The target is an orphan protein from Pseudoalteromonas.

Target sequence: MLSKYVSALAMCGLLVLSPFTYADLSSVPKPDNLDIRMQLDDEYPMILTGFVRLNAQQVLNFYFDKLGDPTNMVEEIGRQTLFFKQSNETIKISVYQQNDWTEISIMVTQ

Starting nanobody, numbered sequentially along its chain: QVQLQESGGGLVQAGGSLRLSCATSTHLSSLKRIAWFRQAPGKEREFVAVLLLRVGYTDYANSVKNRFTISRDNAKNTVYLQMNSLKPEDTAVYYCAALGNGNSRDPNQPGANWGQGTQVTVSS

Predicted structure:
């Protein structure tokens, strides 16, 4: 009885929720059927590049749905880059439509 | 809780223009997204346009692309829908909504704050 409560209390005391101080590429949402061409996630900057059969608008709306509103957005001819902040990290997502395919490039920096 | 008030609806001939206003009770800087939806009699409410206020991104339903423009005036806490080249099929009650995160195109998303609507009637 008493040892069970002591264990639970110690577990509760040791279960201080660690802040998410690190968001790796596996925690960044990806559309279904993303054809990943490159993934470098050993250290910052972590990079993933792939292609999906969605138009740019569909890809942008996917990230707005999953990550909410970006903190910044840069538009170039045919390329749109979203910036999201998560903990101490910046998630940069570049979206570039090439005919029936859209290139998605994800970069996570500290 | 933000309150929204639409205005600017009315009767217009096909090919004409109207500008709808969505006045908000708070500064636009405290909001995330303002969207326009419309509902014709006997039909479900459908997406028209959205503005992501922080970054200025806009998106439109295909049926209104290149004819409608969503914009804002921060000093007046107002979002506009400029409707050009109006067609009889644009006839509907137009609603503005303050949206959170999630799918901006979904009229049933939880947590949306709706205005009361303004009627737009386009005669042939």
């Amino acid at each position: 009885m008493l040892s069970k409560y002591v264990s639970a209390l110690a577990m509760c005391g040791l279960l201080v929720l660690s802040p998410f101080t690190y968001a790796d590429l596996s925690s960044v949402p990806k559309p279904d059927n993303l054809d990943i061409r490159m993934q470098l996630d050993d250290e910052y900057p972590m990079i993933l590049t792939g292609f999906v059969r969605l138009n740019a608008q569909q890809v942008l709306n996917f990230y707005f749905d999953k990550l909410g509103d970006p903190t910044n957005m840069v538009e170039e001819i045919g390329r749109q880059t979203l910036f999201f902040k998560q903990s101490n990290e910046t998630i940069k997502i570049s979206v570039y439509q090439q005919n029936d395919w859209t290139e998605i490039s994800i970069m996570v920096t500290q | 809780q933000v309150q929204l008030q639409e205005s600017g609806g009315g009767l217009v001939q096909a090919g004409g223009s109207l500008r709808l206003s969505c006045a908000t009770s708070t500064h636009l800087s405290s909001l995330k997204r303002i969207a326009w939806f419309r509902q014709a009699p006997g039909k479900e409410r459908e997406f028209v346009a959205v503005l992501l206020l922080r970054v200025g991104y806009t998106d439109y339903a295909n049926s209104v692309k290149n004819r409608f423009t969503i914009s804002r005036d921060n000093a007046k806490n107002t979002v506009y829908l400029q409707m050009n080249s109006l067609k009889p099929e644009d006839t509907a009650v137009y609603y503005c909504a303050a949206l959170g995160n999630g799918n901006s195109r979904d009229p049933n998303q939880p947590g949306a704050n709706w205005g009361q609507g303004t009627q737009v009637t386009v005669s042939s």

The structures and binding effects described here are all inferred by computation, not observed in experiments.

How does R33Q+R54Y+Y57R compare with the starting nanobody, the first reference? It comes out far behind in the prediction, with no reliable pose. In the reference, binder R33 forms a salt bridge with target D69 and a hydrogen bond to the target's F64 backbone. Binder R54 rests on target T71, and binder Y57 covers target L60, F64 and M73. Losing a charge pair and putting charge on a hydrophobic patch could both hurt, but their effects cannot be separated.

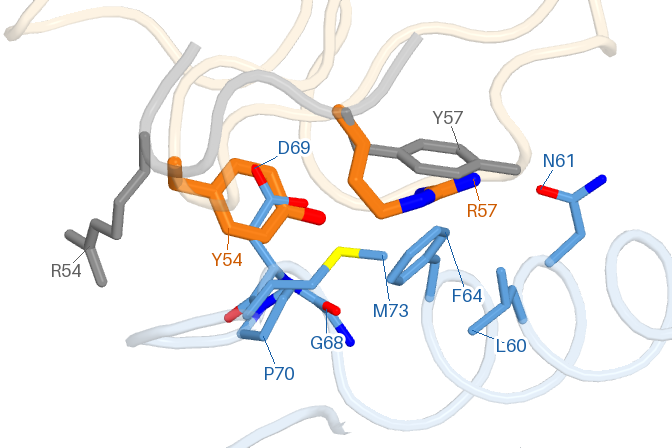
Y57R and R54Y are overlaid on the reference pose near target L60, F64, P70 and M73, with old side chains gray, new ones orange and target residues blue. Only one of the repeated predictions is pictured each time, with dashes for its possible hydrogen bonds; the text follows the consensus of the predictions, so the two can differ.

What does K32Y+R54K+S104F do? This mutant comes out ahead in the prediction and becomes the reference. In CDR1, K32 only grazed target D69, whereas Y32 lies against it and hydrogen-bonds to its backbone. In CDR3, F104 reaches target F64, where serine had no lasting contact. K54 only brushes target P70 and T71, and binder N101 loosens from target G68. The added aromatic contacts plausibly explain the gain, though no change is isolated.

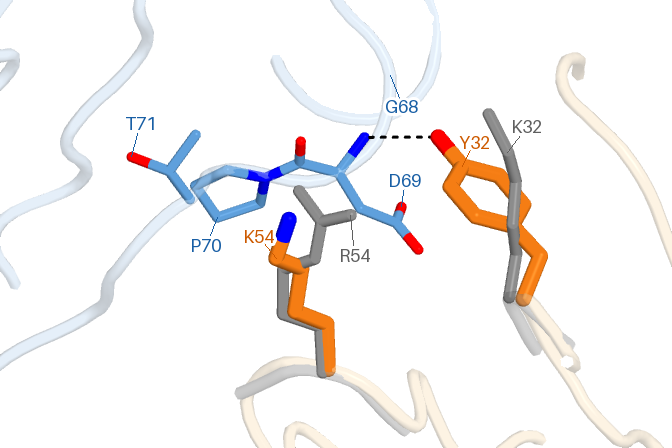
K32Y and R54K are shown beside target G68, D69, P70 and T71.

Does D106S, in CDR3, matter? It puts the design ahead in the prediction and is carried forward. Neither aspartate nor serine touches the target consistently, so contacts do not explain the result. Removing a negative charge might suit a site containing target D65 and D69, but that is conjecture.

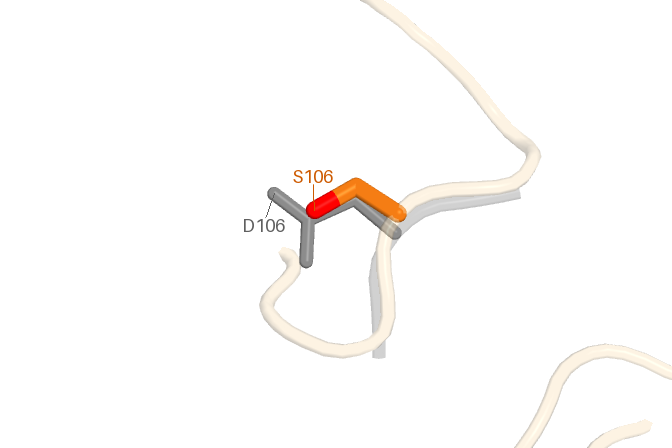
D106S is shown, with no target residue close enough to draw.

How does Y32F+R33H+R105G fare? The prediction puts it far behind, without a dependable pose. Binder position 32 loses its hydroxyl, and the shorter, mostly neutral histidine is unlikely to replace R33's salt bridge to target D69. Binder R105 only skimmed target N61, although glycine could also loosen CDR3. Any of these may contribute.

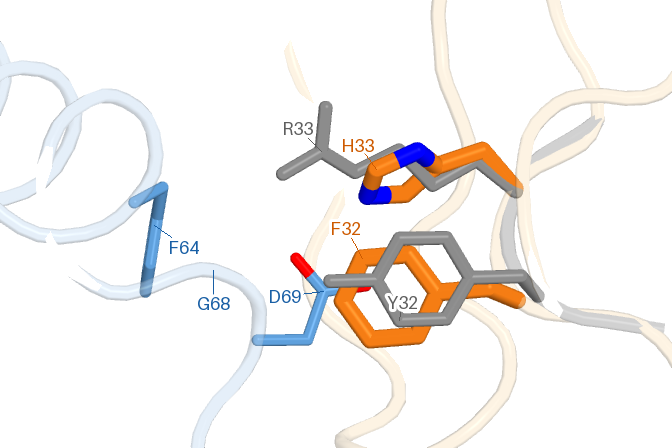
Y32F and R33H are overlaid on the reference pose near target F64, G68 and D69.

What follows from V55P in CDR2? This mutant comes out far behind in the prediction and cannot be placed confidently. Binder V55 nestles against target P70, N72 and M73. Proline is also nonpolar, but it restricts the backbone and removes an amide hydrogen, so it may distort the loop that makes this fit.

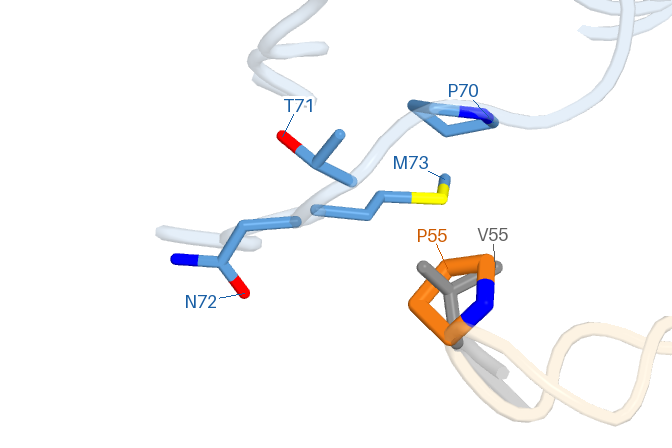
V55P is overlaid on the reference pose beside target P70, T71, N72 and M73.

What is the effect of N103Q, which lengthens a CDR3 side chain by one carbon? It lands far behind in the prediction. The backbone of binder N103 hydrogen-bonds to target D65, while Q103 holds no stable contact. Binder N101 gains a bond to the target's D69 backbone, but binder Y32 loses both its bond and its packing there. The change seems to disturb contacts beyond its own position.

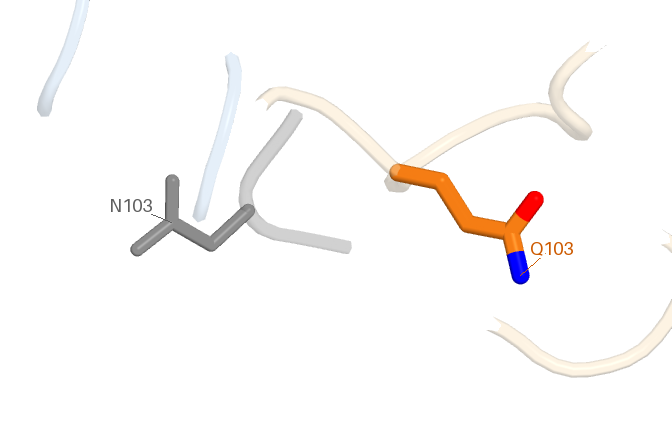
N103Q is shown with the old binder overlaid on the new pose and no target residue near enough to draw.

Where does Y32D+Y57L+N103R stand? It is far behind in the prediction, with its placement uncertain. Aspartate at binder position 32 would bring a like charge toward target D69. Leucine cannot make the hydrogen bond that binder Y57 has to target N61 in this reference, and it offers less surface to target L60, F64 and M73. N103R alters the residue whose backbone meets target D65. The responsibility cannot be divided.

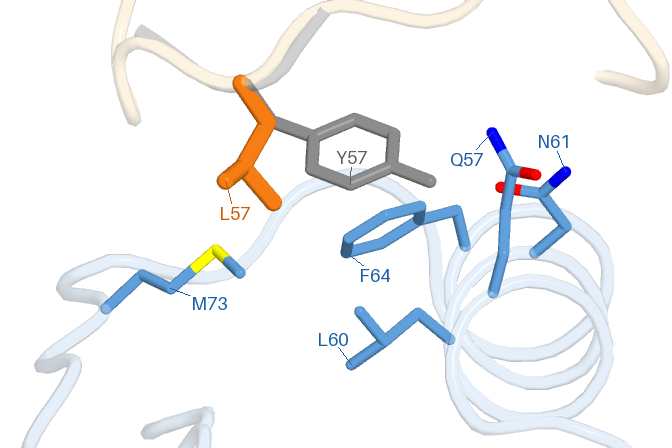
Y57L is overlaid on the reference pose among target Q57, L60, N61, F64 and M73.

What happens with R33T? The mutant comes out far behind in the prediction, and no convincing pose emerges. Threonine is short and neutral, so it is unlikely to span target D69 and the F64 backbone as binder R33 does. This single change shows that the arginine matters in its own right.

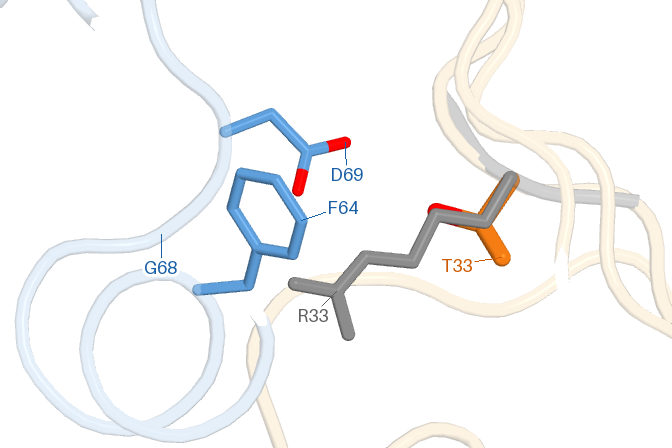
R33T is overlaid on the reference pose near target F64, G68 and D69.

How does Y32F+K54T+N101R compare? In the prediction it falls far behind. Binder R101 packs against target L67 and G68 and hydrogen-bonds to the K66 and L67 backbones, where asparagine merely grazed G68. However, binder F32 keeps only its packing on target D69, losing the hydrogen bond. T54 has little of the contact K54 makes with target T71 in this reference, and binder D59 stops packing against target Q57. The new bonds apparently fail to offset these losses.

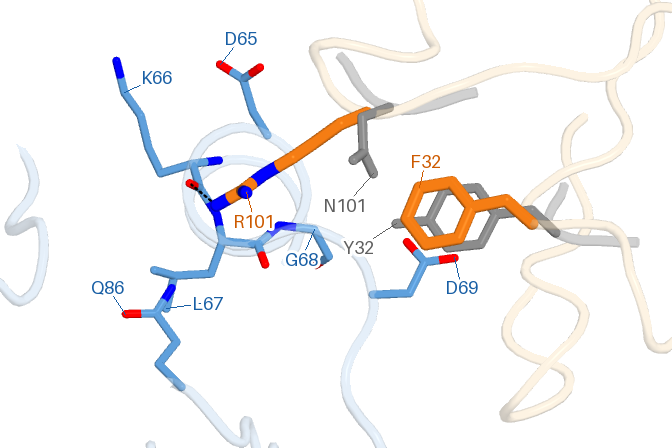
N101R and Y32F are shown beside target K66, L67, G68 and D69.

What about an aromatic side chain in CDR1, through R33Y? It too ends far behind in the prediction, lacking a trustworthy pose. Tyrosine has size and can donate a hydrogen bond, but cannot form a salt bridge with target D69. Together with R33T, this suggests that the position needs positive charge as well as reach.

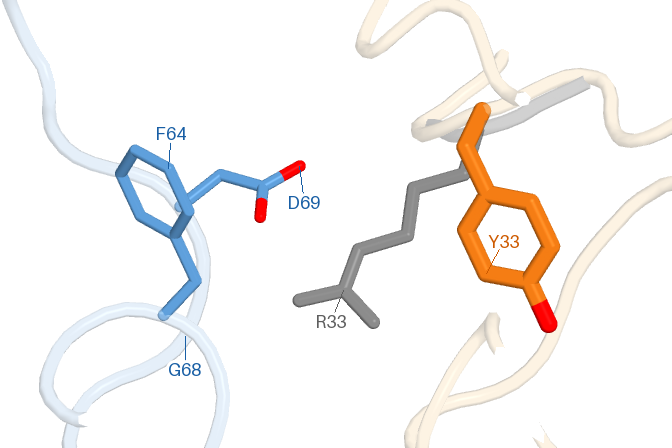
R33Y is overlaid on the reference pose near target F64, G68 and D69.

What does Y32K+K54R+F104S do? It comes out far behind in the prediction. The mutant restores three starting residues while keeping S106. Binder K32 scarcely reaches target D69, and S104 gives up the phenylalanine's contacts with target N61 and F64. Binder R54 meets target T71 just as lysine does, and binder N101 settles back on target G68. This points to the aromatic pair as the likely benefit, without ranking the two.

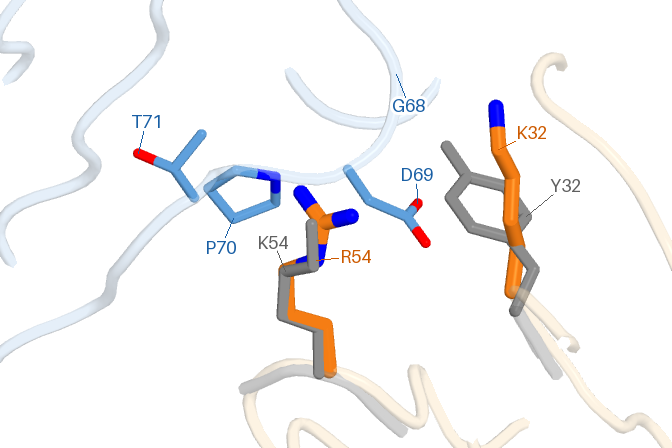
K54R and Y32K are shown beside target G68, D69, P70 and T71.

How does L52Y+V55F+F104Y turn out? The prediction leaves it far behind and finds no secure pose. In the reference, binder L52 fits against target F64 and D69, V55 against target P70, N72 and M73, and F104 against target N61 and F64. All three side chains grow, so crowding is a reasonable guess, though its source is unresolved.

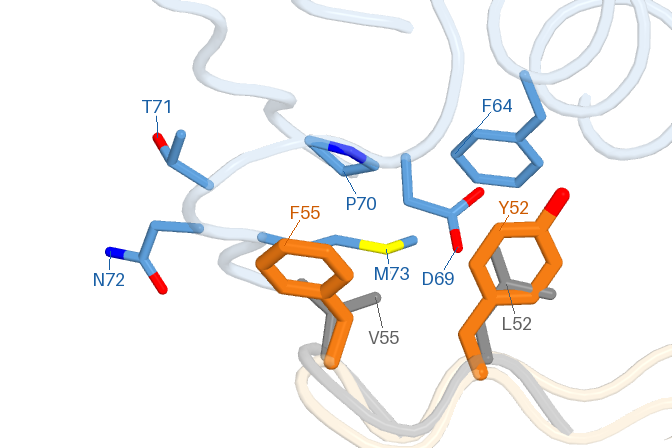
V55F and L52Y are overlaid on the reference pose near target F64, D69, P70, N72 and M73.

What comes of Y57S in CDR2? This mutant finishes far behind in the prediction, with no well-defined pose. Serine retains a hydroxyl but lacks the ring that covers target L60, F64 and M73, and it is probably too short to reach target N61. A large, ring-bearing side chain appears to suit this patch.

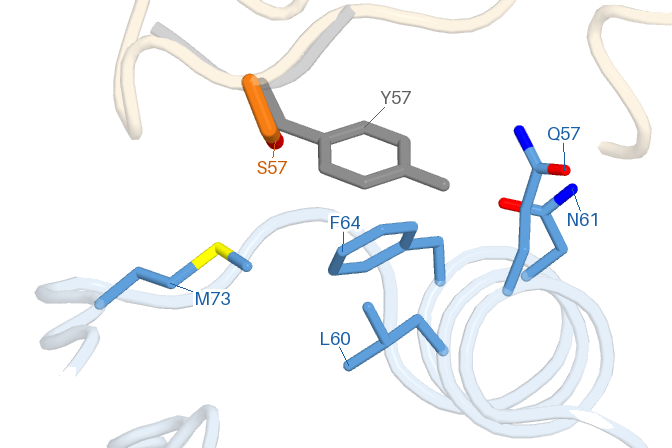
Y57S is overlaid on the reference pose among target L60, N61, F64 and M73.

And L52E, in the same loop? It comes out far behind in the prediction, again without a reliable placement. Binder L52 lies against target F64 and D69. Glutamate would put a charge against the phenyl ring and next to another carboxylate, probably combining poor burial with repulsion.

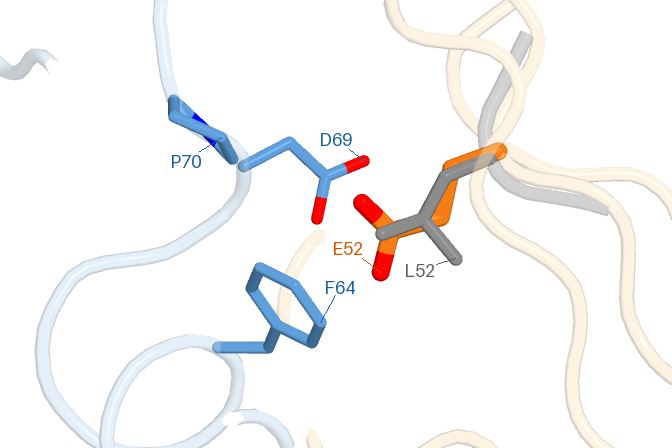
L52E is overlaid on the reference pose beside target F64, D69 and P70.

How does F104Y do alone? It comes out behind in the prediction, by a moderate margin. Binder Y104 hydrogen-bonds to target N61 but loses the phenylalanine's packing on N61 and F64. Binder Y57 and D59 both lose their bonds to N61, and D59 no longer packs against target Q57. The hydroxyl seems to compete for a partner that is already engaged.

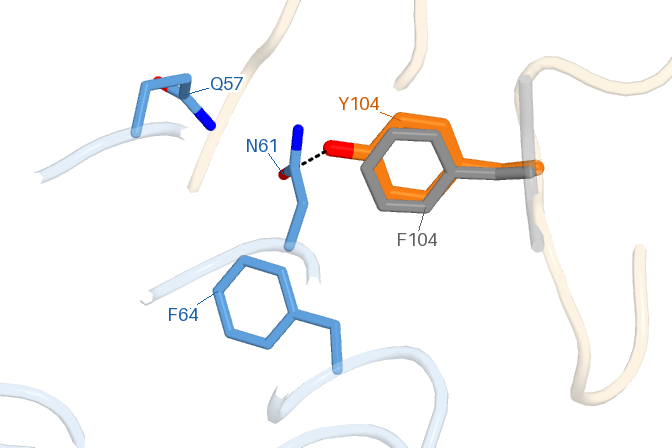
F104Y is shown beside target Q57, N61 and F64.

What does D59Y do in CDR2? It comes out far ahead in the prediction and becomes the reference. Binder Y59 keeps the packing on target Q57 but gives up aspartate's hydrogen bonds to Q57 and N61. Binder R105 gains a salt bridge with target D65, which loses its bond to the binder's N103 backbone. The broader side chain, the removed negative charge and the new ion pair may each help.

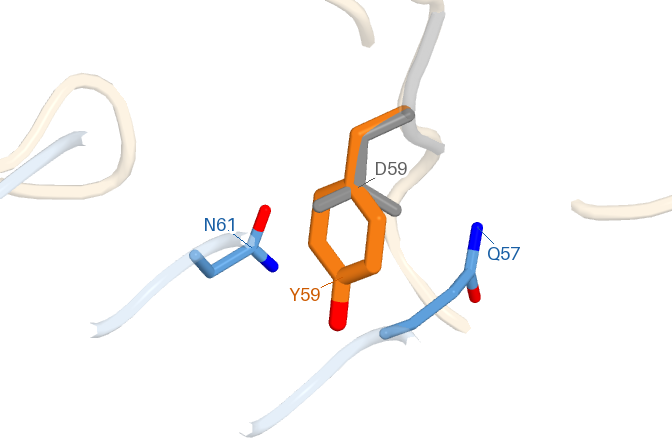
D59Y is shown beside target Q57 and N61.

The best design carries K32Y+R54K+D59Y+S104F+D106S. It comes out far ahead of the start in the prediction, with a confidently modelled interface.

Final sequence: QVQLQESGGGLVQAGGSLRLSCATSTHLSSLYRIAWFRQAPGKEREFVAVLLLKVGYTYYANSVKNRFTISRDNAKNTVYLQMNSLKPEDTAVYYCAALGNGNFRSPNQPGANWGQGTQVTVSS

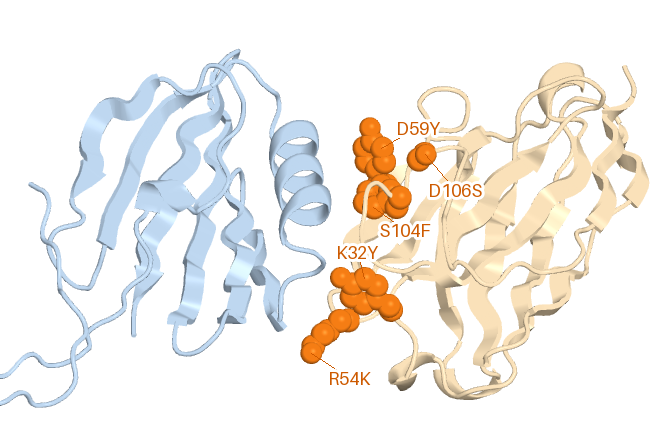
The final complex has the target in pale blue, the binder in pale orange and side chains that differ from the start as orange spheres.

For this target, the predictions favor a binder that covers F64 and its hydrophobic neighbors while pairing arginines with D69 and D65. Binder R33 serves target D69 and the F64 backbone, helped by Y32 at D69, while binder R105 meets D65. Binder L52, Y57 and F104 surround target F64, with Y57 also reaching M73 and N61. A compact valine at binder position 55 fits target P70, N72 and M73, and lysine or arginine at 54 reaches T71. Tyrosine at binder position 59, against target Q57, and serine at 106 are both preferred to aspartate.

The predictions disfavor a neutral residue at binder position 33, an acid at 52, proline at 55, a small side chain at 57, glutamine at 103 and an added hydroxyl at 104. They also warn against gaining a hydrogen bond at the expense of established packing.